# Designing a nanobody against a Cyanovirin-N domain-containing protein

The target was a Cyanovirin-N domain-containing protein from Pseudogymnoascus.

Target sequence: MHLKTCALSVALLSGLASAYVPIGYGQQLQNNDQANHWVVWVEGKSACPNSRTLGLLVKSPCGQKFKYDGVEYKLADCDQSNEPKSLVSGGVSWSCKLDHDKINCHSGTHDIVKHGYCK

Starting nanobody, numbered sequentially along the chain: QVQLVESGGGLVQVGGSLRLSCVVSGSVSRIFGMGWYRQAPGKRREMVADIFSNGITYYAGSVKGRFTISRDNAKKTSYLQMNNVKPEDTGVYYCRLIAAYTYWGQGTQVTVSS

This is the structural model for those sequences.
């Protein structure tokens, strides 16, 4: 009979396979006359200061490349409100889910309004 | 120039109701969200409710089930319906607009009396 423990060993080998991380996303507020921005971070870790800026809120966040741990990602399938619906890396994609929150970055003008995460 | 004009503040009895309005005037590009914040004396300004352009709403735990945020896109107006108000709801209520920039109104006073 084949070794059934090989499937359990796959979890031990996950560090050798592509180490994809879940991605949080939302908008970072700016003070005064500065424009708001789309931001991403590793979901489950502090977004402040670990976020990456994707660009102005009025522009689509989809198609903007960003990296975590050597892996390149893009948000994708943005709707008419520029809300991303998926995350892609190479040929792999994940669905995004809404999970609204307000992340306090120790400044109300630089706080992050979380929209959701993709995994 | 973009302006946010709040109205509807005032004195309200404990357990009563009040409706706040915020009208966006001036030329604004795309509105991504509107919201209401409040500040009591000696406290930080806190989020009360947000409504995003996709229709999703968010409430502070202390007001969930009592307050309702809504909007009228044609009038560029946000409403905050405050029901069953408590003394803790006393404060200055600020409208916030999330567009290319974040805009704030000057605030309207809400005072809950017994």
């Amino acid at each position: 009979m084949h070794l059934k423990t090989c499937a359990l060993s796959v979890a031990l080998l996950s560090g050798l396979a592509s180490a994809y991380v879940p991605i949080g996303y939302g908008q970072q507020l700016q003070n005064n006359d500065q424009a708001n921005h789309w931001v991403v971070w590793v979901e489950g870790k502090s977004a402040c200061p670990n976020s990456r800026t994707l660009g102005l809120l009025v522009k689509s966040p989809c198609g903007q490349k960003f990296k975590y741990d050597g892996v390149e990602y893009k948000l994708a399938d943005c709707d008419q409100s520029n809300e991303p619906k998926s995350l892609v890396s190479g040929g792999v994609s994940w669905s995004c889910k809404l999970d609204h929150d307000k992340i306090n970055c120790h400044s109300g003008t630089h706080d992050i309004v979380k929209h959701g995460y993709c995994k | 120039q973009v302006q946010l004009v709040e109205s509807g503040g005032g004195l309200v009895q404990v357990g009563g109701s009040l409706r706040l309005s915020c009208v966006v005037s001036g030329s604004v590009s795309r509105i991504f969200g509107m919201g209401w914040y409040r500040q009591a004396p000696g406290k930080r300004r806190e989020m009360v409710a947000d409504i995003f352009s996709n229709g999703i709403t968010y409430y502070a735990g202390s007001v969930k089930g009592r307050f309702t945020i809504s909007r009228d896109n044609a009038k560029k107006t946000s409403y905050l319906q405050m029901n069953n108000v408590k003394p803790e709801d006393t404060g200055v209520y600020y409208c916030r607009l999330i567009a290319a920039y974040t805009y704030w109104g000057q605030g309207t006073q809400v005072t809950v009396s017994s």

All structures and binding outcomes here were computed, and none was measured.

## The CDR1 and CDR3 loops

Trial 1 made three swaps in the binder: R to Y at position 30 and F to T at position 32 in CDR1, and Y to Q at position 101 in CDR3. The starting design had no reliable pose, so the old residues had no assignable contacts. The predicted effect on binding was detrimental, and the start remained the baseline, the design to beat. The variant also lacked a reliable pose, leaving no contacts to explain the result.

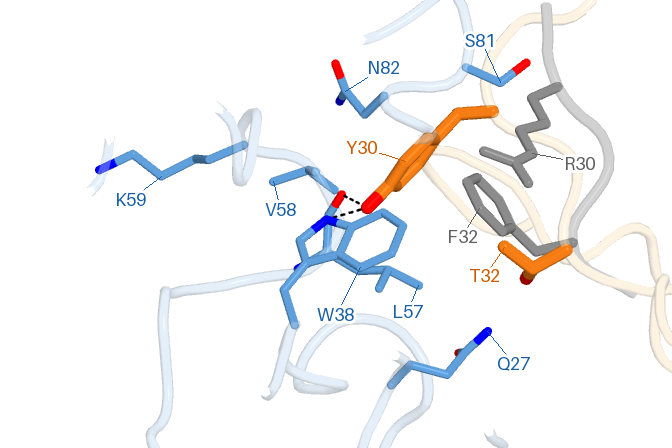
Swaps R to Y at position 30 and F to T at position 32 near target L57, V58 and S81, with old side chains gray, new ones orange and target residues blue. Throughout, dashed lines are the polar contacts of just the one model drawn; only those that persist from model to model count as bonds in the text.

Trial 2 changed only F to Y at position 32, again with no known contacts beforehand. Predicted binding of the target improved greatly, and the variant became the baseline. The binder now had a defined pose, with Y32 against target L57 and H115. An aromatic ring plausibly suited these neighbors, although the contacts did not reveal why the added hydroxyl helped.

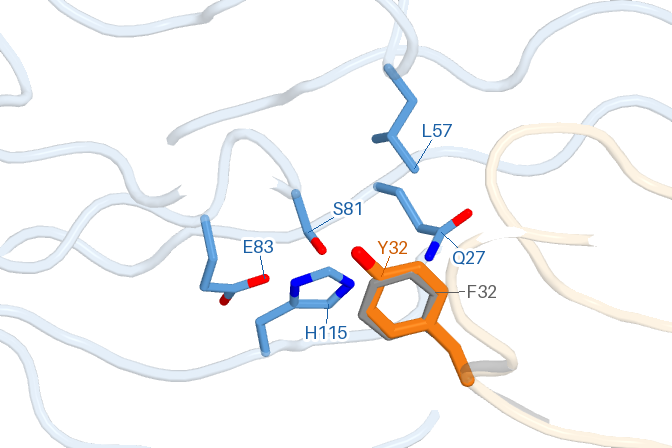
F to Y at position 32, beside target L57 and H115.

## CDR2 and CDR3 around target K102 and Q30

Trial 3 combined F to M at position 52, Y to F at position 58 and T to S at position 102. In CDR2, F52 had rested against target K102 and V113, while Y58 had hydrogen-bonded to target D101 and the K102 backbone. In CDR3, T102 had touched target Q30 and hydrogen-bonded to its backbone and to target N36. The likely effect, as modelled, was stronger binding, and all three swaps entered the baseline.

Binder M52 only grazed target V113, F58 lay against target D101 and K102 without the hydrogen bonds, and S102 kept both bonding partners. Binder R96 no longer sat near the like charge of target K102, and it gained contact with target L29 and a hydrogen bond to the Q30 backbone. Framework Y37 also reached target T109. These indirect gains may have outweighed the losses in CDR2.

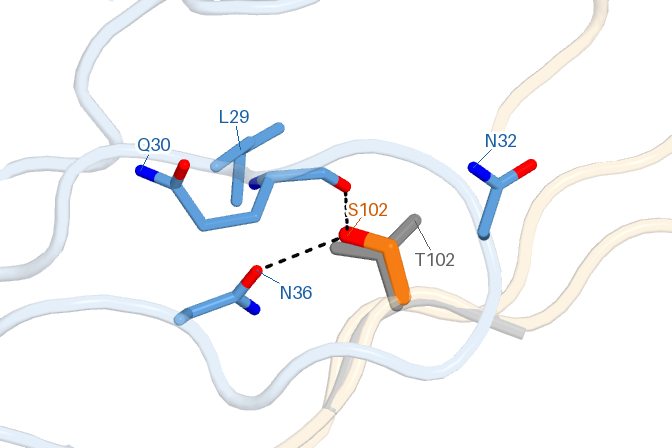
T to S at position 102, beside target Q30 and N36.

Trial 4 reversed one swap, S to T at position 102, where serine had bonded to target N36 and the Q30 backbone. Against the target, this made for a far worse predicted binder, so serine stayed. T102 kept only the N36 bond, the recent gains of binder R96 and Y37 vanished, and R96 again approached target K102. Threonine's extra methyl group probably altered how the binder seated, suggesting that serine had contributed to the previous gain.

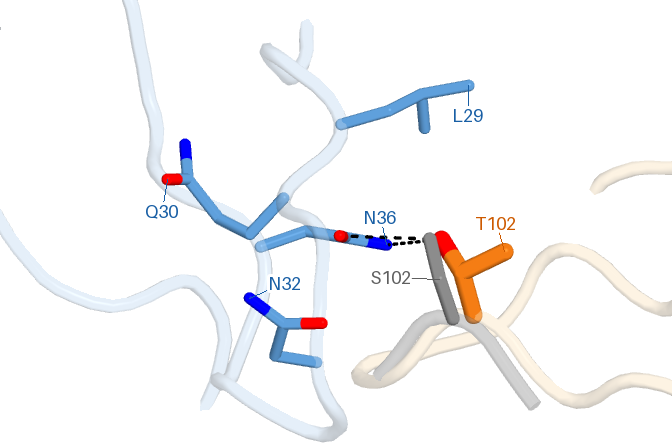
S to T at position 102, beside target Q30 and N36.

Trial 5 introduced D to Y at position 50, I to L at position 56 and Y to N at position 103. Binder D50 had formed a salt bridge with target K102, I56 had brushed target H100, and Y103 had lacked a steady partner. The computed effect on binding was strongly detrimental, and the baseline stood. No dependable pose remained, perhaps because the charge pair was gone.

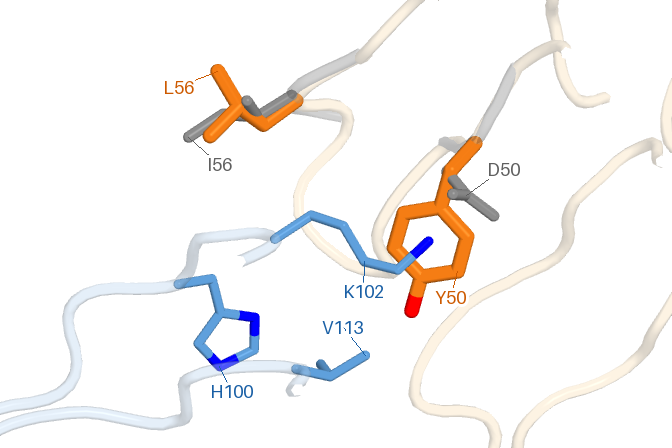
D to Y at position 50 and I to L at position 56, near target H100, K102 and V113.

Trial 6 altered only the salt-bridge partner of target K102, with D to S at position 50. Modelled binding deteriorated sharply, and aspartate was retained. The variant could not be placed reliably. Serine is small and polar but neutral, so the loss pointed to a need for aspartate's charge or reach.

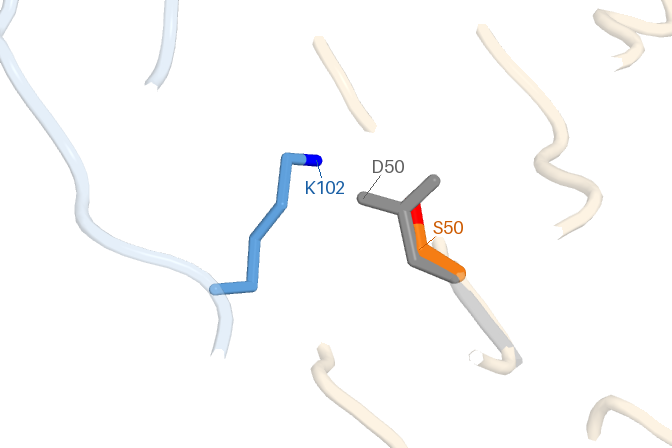
D to S at position 50, beside target K102.

## The loops facing target N36, L57 and H100

Trial 7 made R to H at position 96, Y to I at position 101 and S to N at position 102. Binder R96 had touched target L29 and T109 and bonded to the Q30 and T109 backbones. Y101 had covered target D33, Q34, A35 and V58, and S102 had bonded to target Q30 and N36. The likely effect was much weaker predicted binding, and the swaps were dropped. No clear pose emerged. Histidine probably could not match arginine's reach, though either other swap could have contributed.

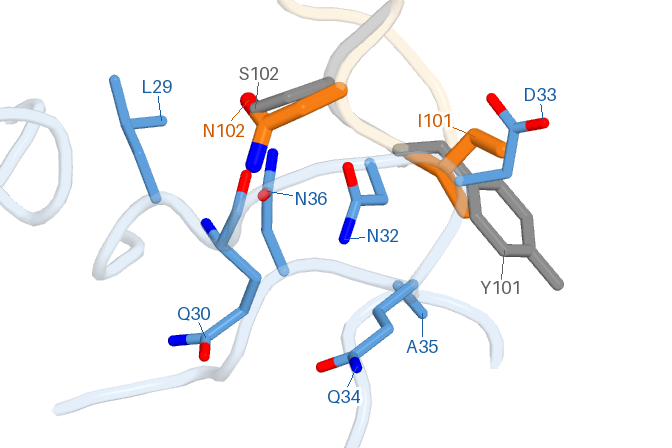
S to N at position 102 and Y to I at position 101, near target Q30, Q34, A35 and N36.

Trial 8 combined Y to N at position 32, D to Y at position 50 and S to Y at position 102. The old residues had met, respectively, target L57 and H115, target K102, and target Q30 and N36. These swaps made for a far worse binder in the predictions, and none was kept. The pose became uncertain, plausibly because the salt bridge was lost and a large ring occupied a site where even threonine had fared poorly.

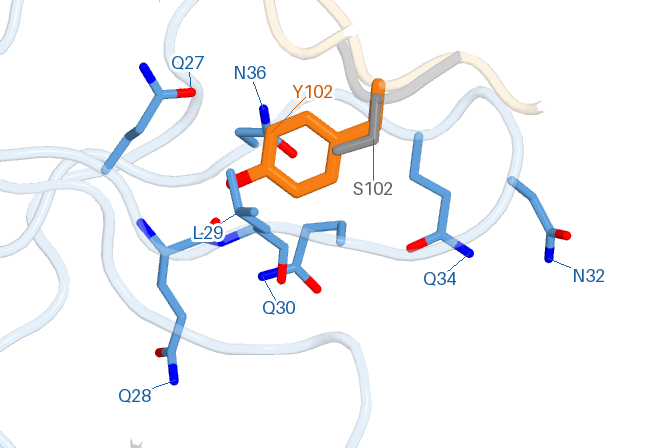
S to Y at position 102, among target L29, Q30 and N36.

Trial 9 paired R to H at position 30 with A to N at position 99. Binder R30 had formed a salt bridge with target E83, and the A99 backbone had bonded to target N36. The expected effect on binding was severely detrimental, leaving the baseline unchanged. There was no trustworthy pose, and either lost charge at position 30 or added bulk at 99 might have been responsible.

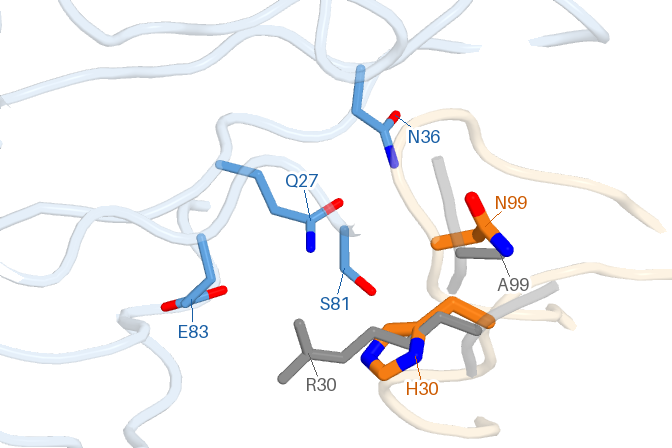
A to N at position 99 and R to H at position 30, near target N36, S81 and E83.

Trial 10 made F to W at position 58, A to L at position 100 and Y to V at position 101. Binder F58 had lain against target D101 and K102, while A100 had touched target L57 and shared a backbone hydrogen bond with target N36. Y101 had covered target D33 to A35 and V58. Predicted binding deteriorated greatly, and the swaps were discarded. The binder found no settled position, possibly because two side chains grew while the third lost its broad ring.

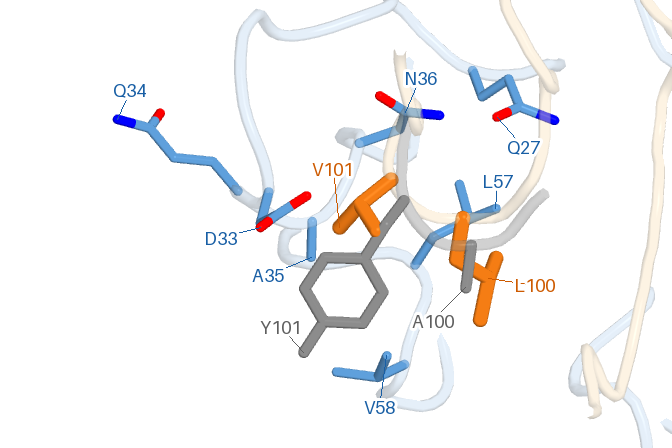
A to L at position 100 and Y to V at position 101, near target Q34, A35, N36 and L57.

Trial 11 introduced Y to F at position 32, F to Y at position 58 and Y to L at position 101. The old rings had contacted, in turn, target L57 and H115, target D101 and K102, and target D33 to A35 and V58. The likely effect, by computation, was far weaker binding, so the baseline held. No convincing pose was found. Because binder Y58 had allowed a defined pose earlier, suspicion fell on the other swaps, though neither was isolated.

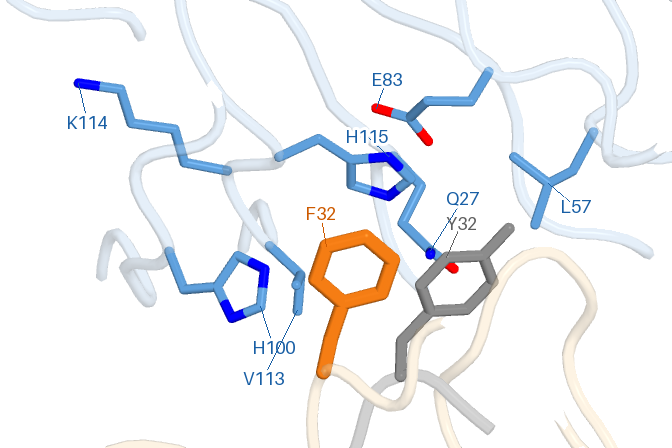
Y to F at position 32, near target L57, E83 and H115.

Trial 12 paired I to K at position 56 with A to P at position 99. Binder I56 had lightly touched target H100, and A99 had bonded through its backbone to target N36. The pair made for a much worse modelled binder and was set aside. The pose was unresolved. Proline restricts the backbone and lacks an amide hydrogen, which may have disrupted CDR3, but the new charge could also have mattered.

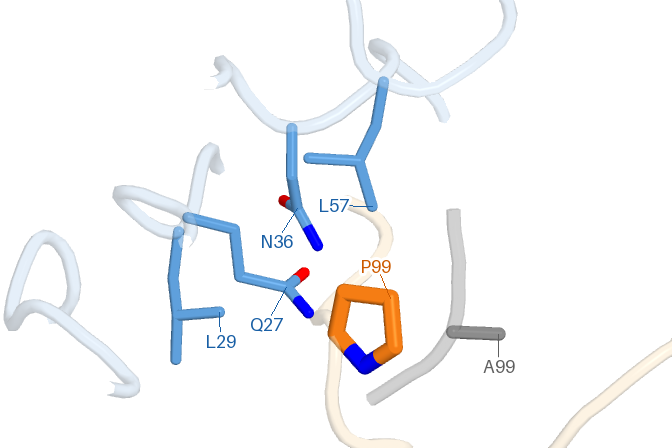
A to P at position 99, near target Q27, L29 and N36.

Trial 13 made S to D at position 53 and Y to L at position 103, where neither old residue had touched the target consistently. The predicted effect on binding was highly detrimental, and neither swap was kept. The defined pose disappeared, a loss that direct contacts did not explain.

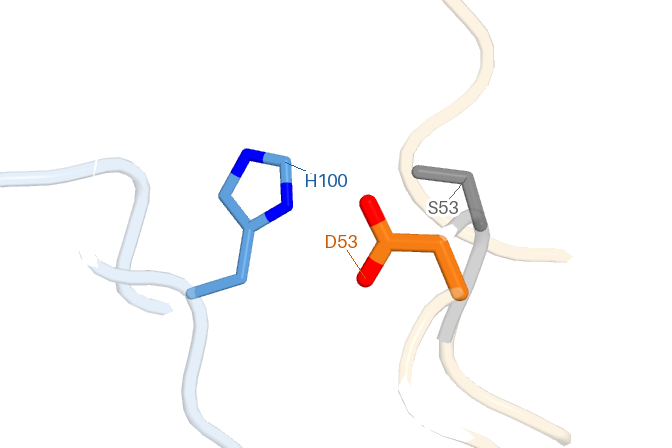
S to D at position 53, near target H100.

Trial 14 combined Y to L at position 32, R to W at position 96 and A to L at position 100. Binder Y32 had met target L57 and H115, R96 had engaged target L29, Q30 and T109, and A100 had met target N36 and L57. Computed binding deteriorated steeply, and the baseline stayed. No reliable placement remained, perhaps because tryptophan could not reproduce arginine's hydrogen bonds or the leucines fitted poorly.

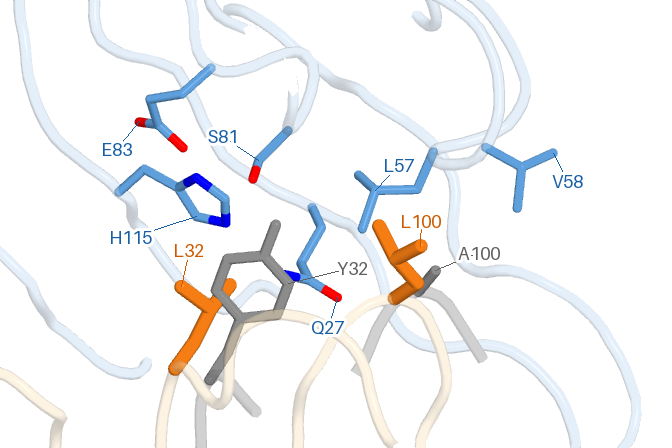
A to L at position 100 and Y to L at position 32, near target L57, V58 and H115.

## CDR2 and the aromatic contacts

Trial 15 paired Y to F at position 32 with F to V at position 58. Binder Y32 had leaned on target L57 and H115, and F58 on target D101 and K102. The likely effect was weaker predicted binding, and the pair was not retained. F32 kept only target H115 and V58 only target K102, although framework W104 gained target N31. Reduced packing at either site could have explained the decline.

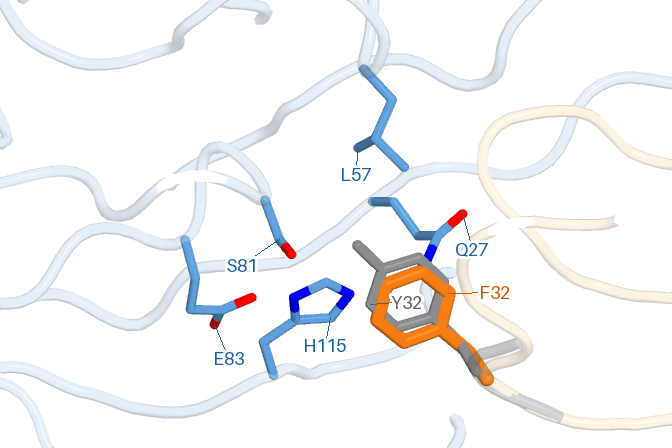
Y to F at position 32, beside target L57 and H115.

Trial 16 again made Y to F at position 32, now with N to Q at position 54. Binder Y32 had contacted target L57 and H115, and N54 had rested on target H100. Against the target, this made for a better predicted binder, which became the baseline. F32 settled against target L57 and V58, while Q54 skimmed target H100 and H115. Phenylalanine plausibly suited that hydrophobic patch, but it had also appeared in poorer designs, including the start, so its value seemed to depend on the surrounding sequence.

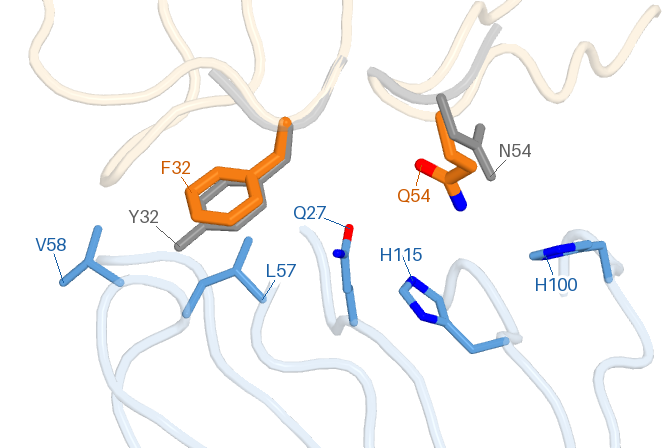
Y to F at position 32 and N to Q at position 54, near target L57, V58, H100 and H115.

Trial 17 combined D to Y at position 50 with Y to L at position 101. Binder D50 had paired with target K102, and Y101 had lain over target Q34 and A35. The modelled effect on binding was strongly detrimental, and the baseline stood. The pose shifted: Y50 bonded to target Q27 and touched target L29 and V113, while L101 had no steady partner. Binder M47 gained target K102, D111 and V113, but binder Y37, M52 and R96 lost packing. The new contacts apparently could not replace those given up.

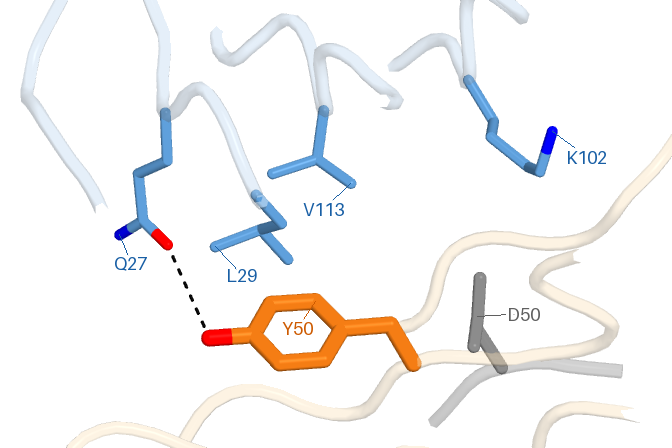
D to Y at position 50, near target Q27, L29, K102 and V113.

## The interface as a whole

The best design came from trial 16 and was predicted to bind far better than the start, with a confidently modelled interface. It carried F to M at position 52, N to Q at position 54, Y to F at position 58 and T to S at position 102. Position 32 had returned to phenylalanine.

Final sequence: QVQLVESGGGLVQVGGSLRLSCVVSGSVSRIFGMGWYRQAPGKRREMVADIMSQGITFYAGSVKGRFTISRDNAKKTSYLQMNNVKPEDTGVYYCRLIAAYSYWGQGTQVTVSS

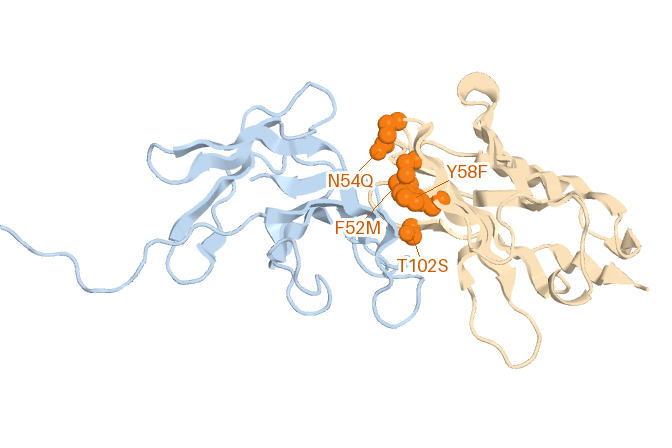
The whole final complex, with the target pale blue, the binder pale orange and side chains that differ from the start as orange spheres.

The predictions most clearly favored aspartate at binder position 50, opposite target K102, and a small serine at position 102, bonded to the target Q30 backbone. Single swaps supported both. Position 32 favored an aromatic ring near target L57, with tyrosine or phenylalanine preferred according to context.

Evidence elsewhere came from combined swaps and was less certain. It favored arginine at binder position 96 to reach the target Q30 and T109 backbones, alanines at 99 and 100 with their backbones bonded to target N36, tyrosine at 101 over target Q34 and A35, and phenylalanine at 58 against target H100 to K102 and V113. The predictions disfavored removing the charge at position 50 or enlarging position 102, along with combinations that put bulk or proline in the middle of CDR3 or replaced the interface rings with smaller side chains.